Antibody Fv variants against a MORN repeat protein

The target is a MORN repeat variant from Saccharopolyspora: MNEIRVDEDDTEMDETGRVFYQDEPFTGVTVEKARDGSVVSTYSYFAGYPDGPFKEWRSNDQPREEGTMRDGRPVGILREWHPHGQLATETEFDDHGSLIRKNSWTEDGTPD

The starting Fv, with VH and VL each numbered sequentially, is: VH: QVQLVQSGAEVKKPGASVKVSCKASGYISRFNITNWMRQAPGQGLEWMGWIIWKRGTTTYADKFQGRVTFTLDTSISTAYMELSRLRSDDTAVYYCARSLYGITTYPDYWGQGTLVTVSS VL: DVVMTQSPLSLPVTLGQPASISCRSSQSLLNDFGYTLLHWYLQKPGQSPQLLIYLVSKRASGVPDRFSGSGSGTDFTLKISRVEAEDVGVYYCMQSLQLPLTFGQGTKLEIK

Folding the sequences together gives this model.
Amino acid sequence: MNEIRVDEDDTEMDETGRVFYQDEPFTGVTVEKARDGSVVSTYSYFAGYPDGPFKEWRSNDQPREEGTMRDGRPVGILREWHPHGQLATETEFDDHGSLIRKNSWTEDGTPD
Amino acid sequence: QVQLVQSGAEVKKPGASVKVSCKASGYISRFNITNWMRQAPGQGLEWMGWIIWKRGTTTYADKFQGRVTFTLDTSISTAYMELSRLRSDDTAVYYCARSLYGITTYPDYWGQGTLVTVSS
Amino acid sequence: DVVMTQSPLSLPVTLGQPASISCRSSQSLLNDFGYTLLHWYLQKPGQSPQLLIYLVSKRASGVPDRFSGSGSGTDFTLKISRVEAEDVGVYYCMQSLQLPLTFGQGTKLEIK
Repeated sequence: MNEIRVDEDDTEMDETGRVFYQDEPFTGVTVEKARDGSVVSTYSYFAGYPDGPFKEWRSNDQPREEGTMRDGRPVGILREWHPHGQLATETEFDDHGSLIRKNSWTEDGTPD
Repeated sequence: QVQLVQSGAEVKKPGASVKVSCKASGYISRFNITNWMRQAPGQGLEWMGWIIWKRGTTTYADKFQGRVTFTLDTSISTAYMELSRLRSDDTAVYYCARSLYGITTYPDYWGQGTLVTVSS
Repeated sequence: DVVMTQSPLSLPVTLGQPASISCRSSQSLLNDFGYTLLHWYLQKPGQSPQLLIYLVSKRASGVPDRFSGSGSGTDFTLKISRVEAEDVGVYYCMQSLQLPLTFGQGTKLEIK
């Protein structure tokens, strides 16, 4: 099945946090855009909950955060960046969303 | 590991409002849900509602609808609960608790509680 | 609203003896993804509640294995195989299938 990509503004969230597109639980990717039209986030969904890759940007060319979701929880390695592109954190989660380890770096790249 | 630290105890008169803060530390994301519960002296736990961080979506228990407001300041990882038109039976310990947004959600980490006393 | 009913409401127990707490929901707590959203909390004297058991039978981090949860449908049980002094407090079951989230009345466990 091909991935369906929709504008986040065309989705609705119910009171429990489940995401819908055209009145159905959403499976696909939401794209969030800034006022200038640049992409600021993409989130993958299955049956209305985050499942699969997500990515956020400070600007079109500057990453802010990325990782993978399973059943609405982070799994694997989640990465965050300082402004100007230096890696700020790597956080590792097990398959159930529990924290395994976290590493942090300063804006200069020194271990924190 | 997540820690939730709430603002300190409050003493209020009937008719006033109170605003309780709940600052989160540890893993913080737009996948958080902040629950608000209260517990009157000698009583059980009562859910007041929650706020879903991703879109700021709020749900209030019917009993509090119209008197309670939940807000977020994501820049400082803090959720707020404001309860207005206080009555003496609003005297309680108020708790925030974190849930992860997802297929299975439940409060996993709780704040230390904030005692709000409403008296003349 | 989903009504959660605990029994007993008061549970005096001799140190070292087993304890059992029942919780019944007014409807099934099974979600669309096959998970049963029933959880147990312990509130020790003077403390905030803490998660004890989630998803019927899973122990939260740091919870001793003398605590176990079981059940299905609408009937759930929390068991303590050998009660210790540190187990005193009020136990709550809670459902997270539907809003509003609802708790049982609480079971006060105390040492005879």

All structures and effects on binding described here are computed, and none has been tested by experiment.

What does VH K54→F + T57→W do to the starting design? Predicted affinity is essentially unchanged. VH F54 trades the lysine's salt bridge with target E8 for packing against E8 and M13, and VH W57 also leans on target M13. The added packing may only offset the lost charge pair, and the start remains the working design.

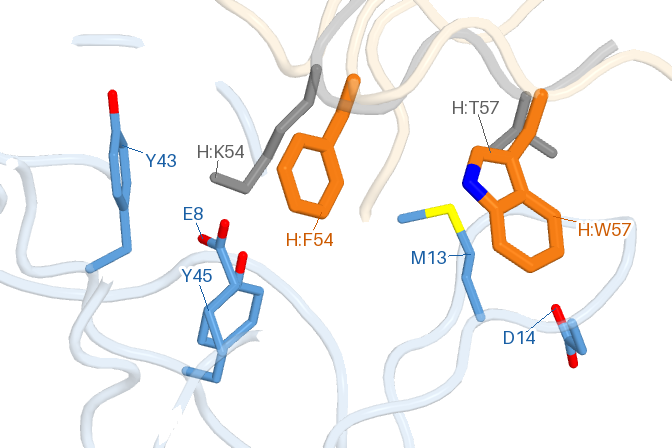
VH K54→F + T57→W beside target E8 and M13, with old side chains gray, new ones orange and target residues blue. In every panel, a dashed line is a polar contact in that particular model; some don't hold up in repeat predictions, and the text doesn't count them.

How does VH F31→W + L100→D fare? This mutant ranks lower. VH W31 keeps target Y43 and M69 but exchanges F54 for P50. VH D100 forms a salt bridge with target R73, while VH I103 loses its backbone hydrogen bond to target D71. Either the larger ring or the new charge could be responsible.

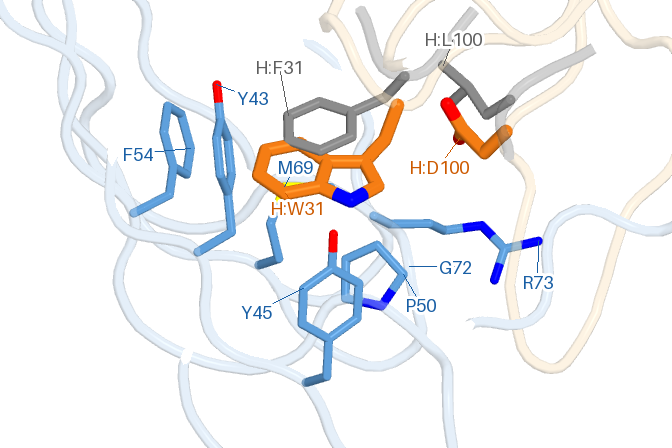
VH F31→W + L100→D with target Y43, P50, F54, M69 and R73.

What follows from VH T59→Q? The replacement is predicted to be tolerated, without benefit. Glutamine still rests against target E15 but lacks threonine's hydrogen bond to its backbone, so that bond appears dispensable.

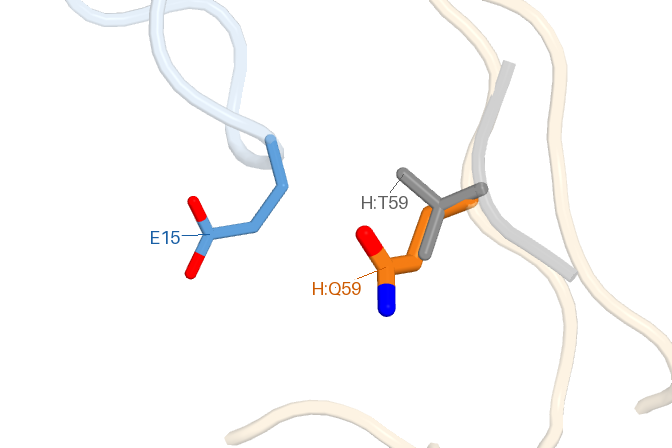
VH T59→Q beside target E15.

Where does VH I103→K + T105→Y rank? It is about level with the working design. VH K103 still lies against target Y49 and D71, with a salt bridge to D71 in place of a backbone hydrogen bond. VH Y105, like the threonine, only grazes target R73, so its ring seems to find little use.

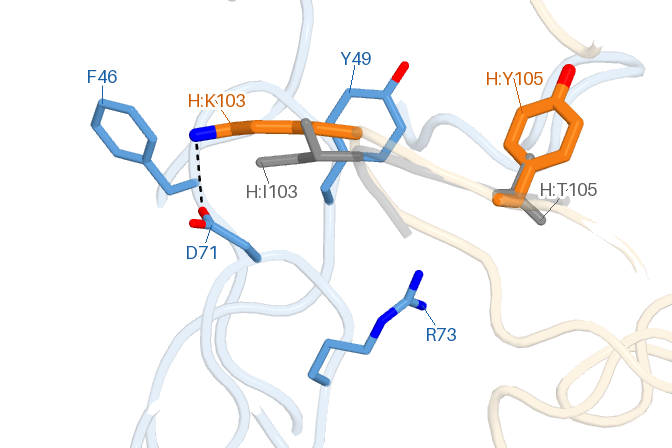
VH I103→K + T105→Y near target Y49, D71 and R73.

What is the effect of VH L100→V? Predicted affinity holds steady. The shorter side chain meets target G72 instead of R73, and the hydrogen bonds of nearby VH I103 and T104 rearrange with no apparent net gain. The working design keeps leucine.

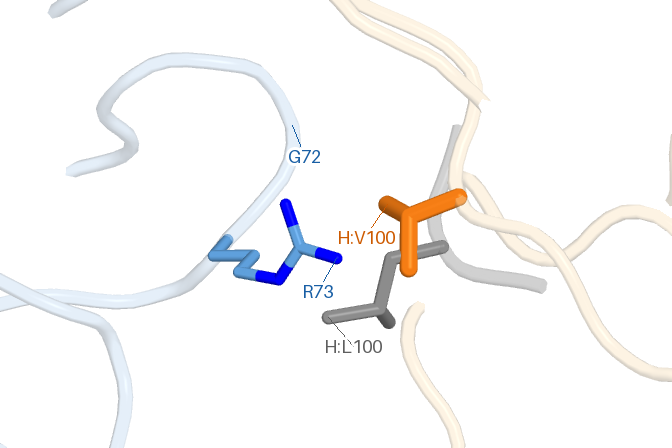
VH L100→V beside target G72 and R73.

What happens with VH K54→D + T57→K? Predicted affinity increases, and this mutant becomes the working design. VH K57 packs against target M13 and hydrogen-bonds to its backbone, where threonine hardly reached. VH D54 also touches M13, and the salt bridge to target E8 passes from VH K54 to VH R30, which releases target E65. Lysine may be better placed at VH 57, though neither replacement is tested alone.

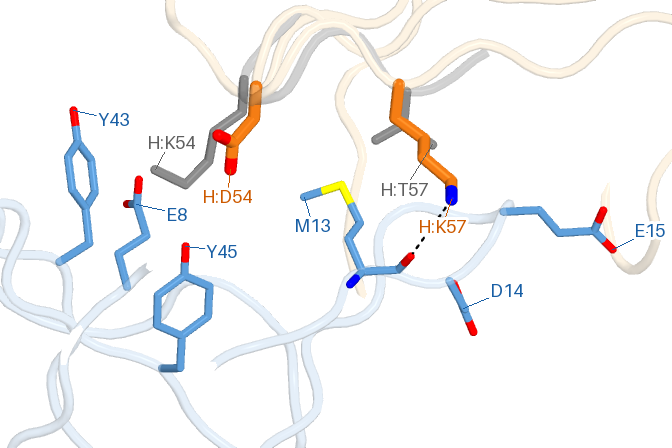
VH K54→D + T57→K with target E8, M13, D14 and E15.

How does VH R55→Y compare? It is predicted to impair binding. Tyrosine preserves a hydrogen bond to target T11 and contact with M13, and adds E12 and V19, although VH D54 loses touch with M13. Arginine's positive charge may suit this acidic stretch better than extra packing does.

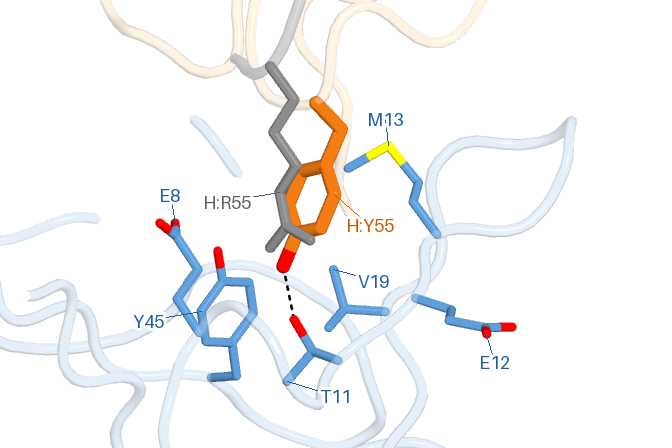
VH R55→Y among target T11, E12, M13 and V19.

What comes of VH T59→Y? The ranking hardly moves, and the replacement is not kept. Tyrosine settles against target E15, which threonine only brushes in the working design. As with glutamine, side-chain identity here seems to matter little.

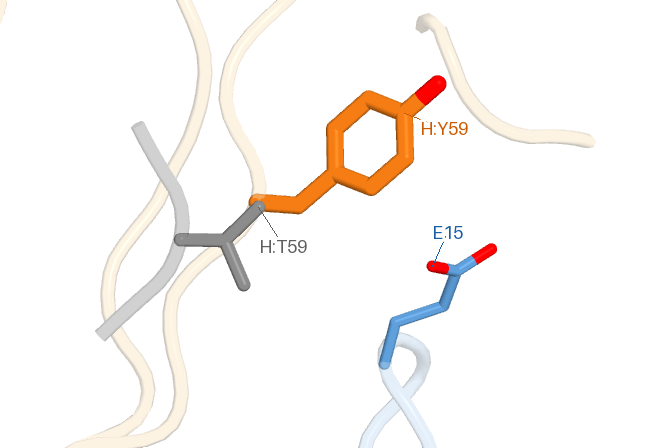
VH T59→Y next to target E15.

What does VH R30→V + G102→K change? Predicted affinity decreases sharply. VH V30 loses arginine's salt bridge with target E8 and most of its contact with Y43. VH K102 pairs with target D71 but brings positive charge close to R73, and removing glycine may strain the loop. Both replacements could contribute.

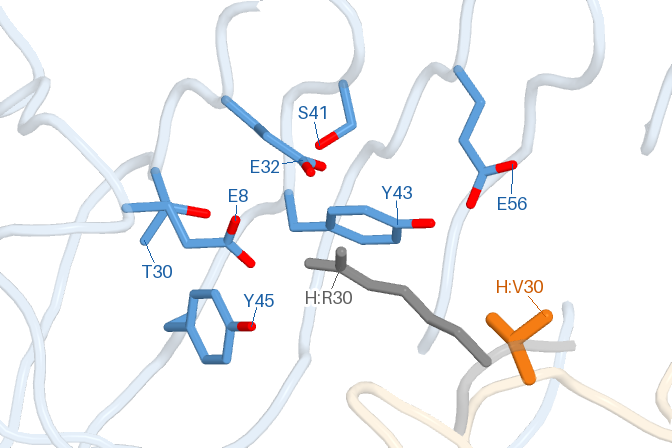
VH R30→V with target E8, E32 and Y43.

How does VH L100→V + Y101→F perform? The pair is predicted to be advantageous and is carried forward. VH V100 sits against target G72 and R73, which leucine only skimmed. VH F101 gives up the hydrogen bond to the target G17 backbone, retains packing with G17, Y49 and P50, and adds T16 and R18. Valine alone was neutral in the starting design, which suggests that removing the hydroxyl helps, although the background has since changed.

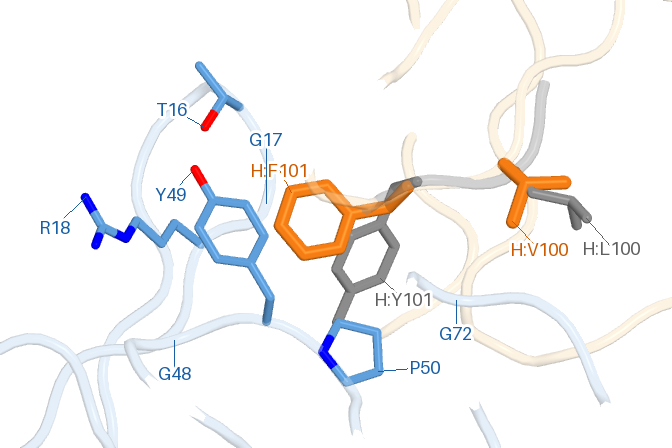
VH L100→V + Y101→F with target T16, G17, Y49, P50 and G72.

What about VH S29→I? It ranks lower than the working design. Isoleucine packs against target M69 and P74, where serine made little contact, but VH R30 loses a hydrogen bond to target S41 and VH F31 loses target G72. The added bulk may displace its loop neighbors.

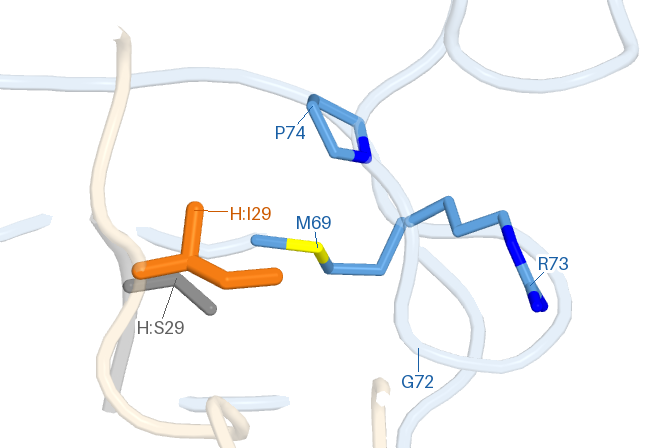
VH S29→I near target M69, G72 and P74.

What results from VH F31→V + I103→P? The combination is predicted to be damaging. VH V31 retains target P50 and M69 but no longer reaches Y43, Y45 or G72. VH P103 stays against target Y49 but loses the backbone hydrogen bond to D71, consistent with proline's missing amide hydrogen. The two effects cannot be separated here.

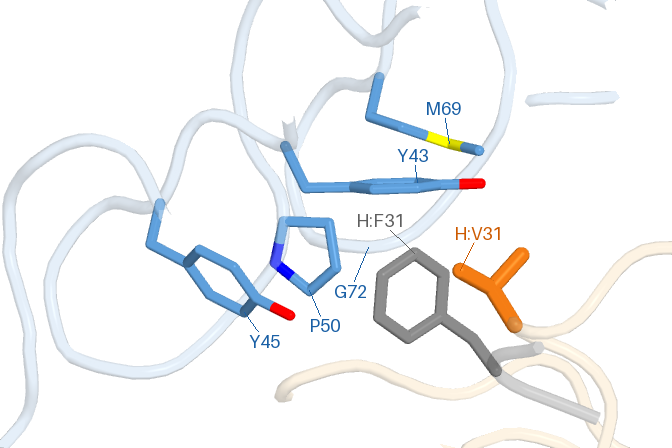
VH F31→V among target Y43, Y45, P50 and M69.

Where does VH S29→F + Y106→T stand? It ranks far lower. VH F29 reaches target M69 and P74, as isoleucine did, and VH F31 again loses target G72. VH T106 gives up tyrosine's faint contact with target R73. Bulk at VH 29 is again suspect, but its partner may share the cost.

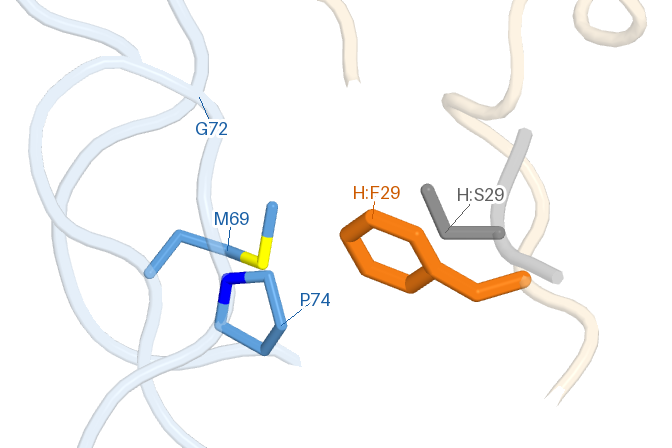
VH S29→F beside target M69, G72 and P74.

What is the outcome of VH F101→Y + D108→W? Predicted affinity decreases. VH Y101 recovers its hydrogen bond to the target G17 backbone and touches M13, but leaves T16 and R18. VH W108 makes no lasting target contact, whereas aspartate lay at the edge of target R73. This fits a preference for a nonpolar residue at VH 101, though the lost negative charge may also matter.

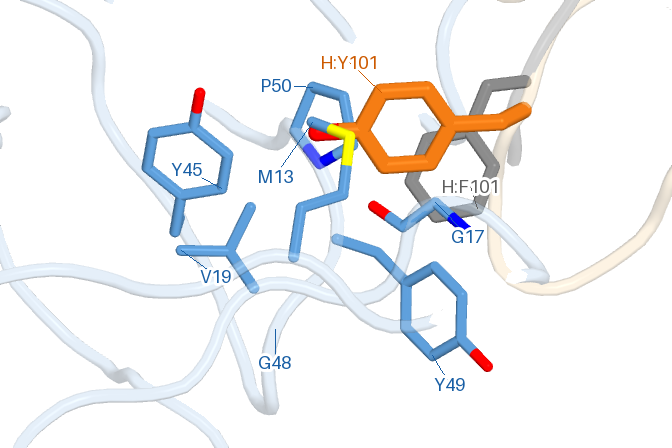
VH F101→Y with target M13, G17, Y49 and P50.

How does VH F101→V turn out? It is predicted to improve binding and joins the working design. Valine keeps target G17 and P50 while giving up T16, R18 and Y49. Elsewhere, VH R55 gains a hydrogen bond to the target T11 backbone, and VH K57 trades its bond to target M13 for packing with D14 and E15. A smaller residue may let the neighboring loop settle, but the local contacts alone do not explain the gain.

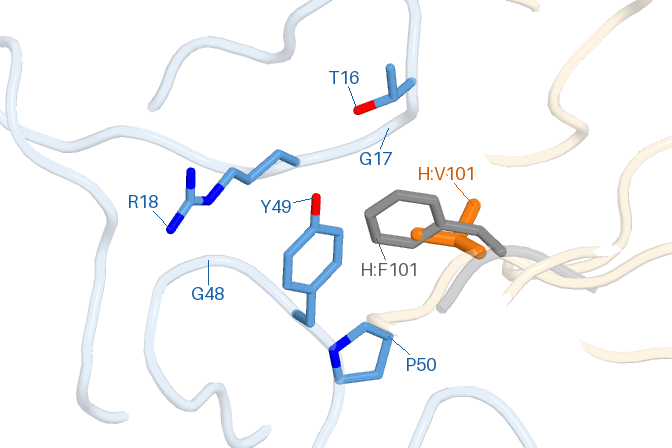
VH F101→V with target T16, G17, R18, Y49 and P50.

What does VH R55→G + V100→W bring? This mutant ranks lower. VH G55 forfeits arginine's hydrogen bonds to target T11 and its packing with M13. VH W100 extends past target G72 and R73 to P74, while VH Y27 loses packing with target E65 and M69. Losing arginine is a plausible cause, as with tyrosine at that position, but tryptophan may also crowd the site.

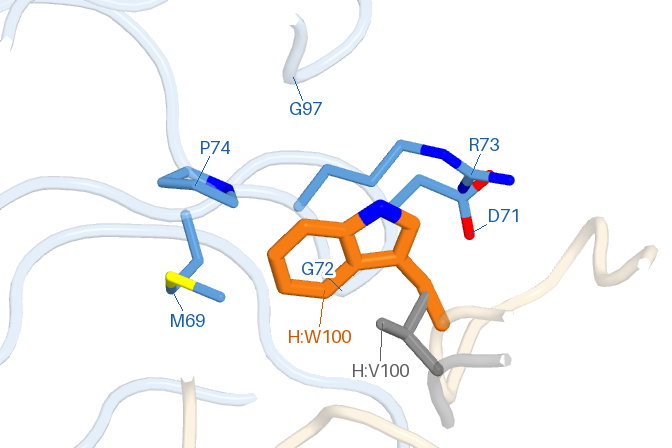
VH V100→W near target G72, R73 and P74.

How does the design respond to VH D54→L + I103→R? The pair is predicted to be tolerated, with no gain, and is not kept. VH L54 touches target M13 as aspartate did. VH R103 adds salt bridges with target D51 and D71, but VH T104 loses its hydrogen bonds to D71, perhaps canceling the benefit.

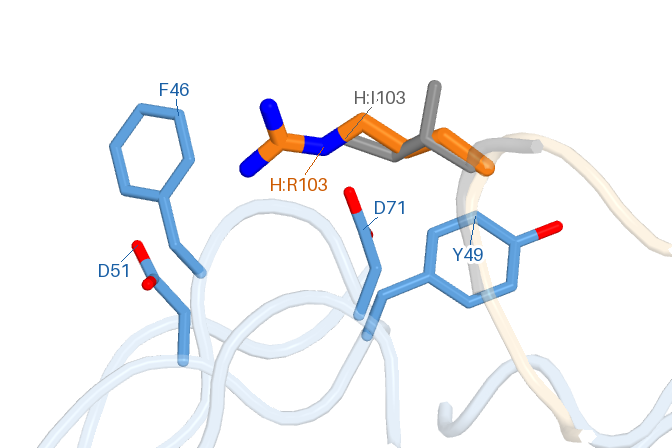
VH I103→R with target Y49, D51 and D71.

The best design overall carries VH K54→D + T57→K + L100→V + Y101→V, with VL unchanged. It ranks far higher than the start, and its interface is modeled with confidence. Its sequence is: VH: QVQLVQSGAEVKKPGASVKVSCKASGYISRFNITNWMRQAPGQGLEWMGWIIWDRGKTTYADKFQGRVTFTLDTSISTAYMELSRLRSDDTAVYYCARSVVGITTYPDYWGQGTLVTVSS VL: DVVMTQSPLSLPVTLGQPASISCRSSQSLLNDFGYTLLHWYLQKPGQSPQLLIYLVSKRASGVPDRFSGSGSGTDFTLKISRVEAEDVGVYYCMQSLQLPLTFGQGTKLEIK

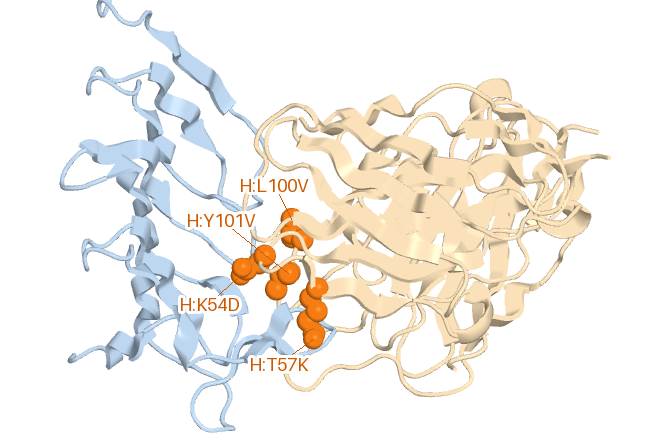
The final complex, with the target pale blue, the binder pale orange and side chains that differ from the start as orange spheres.

What does this target want from a binder? The predictions favor positive side chains along its acidic surface: VH R30 by target E8 and E32, VH R55 by target T11 and M13, and VH K57 along target M13 to E15. They favor phenylalanine at VH 31 against target Y43, Y45, P50 and M69, and a compact nonpolar valine at VH 101 against target G17 and P50, accompanied by VH V100. VH Y27, VH T104 and VL F33 also carry modeled contacts, but are never varied.

VH 59 accepts varied side chains, as do VH 54 and 103 in some pairings. The predictions argue against bulk at VH 29 and tyrosine at VH 55. On the weaker evidence of paired replacements, they also disfavor removing VH R30, resizing VH F31, or placing aspartate or tryptophan at VH 100 or lysine at VH 102. An extra contact or salt bridge does not by itself ensure higher predicted affinity.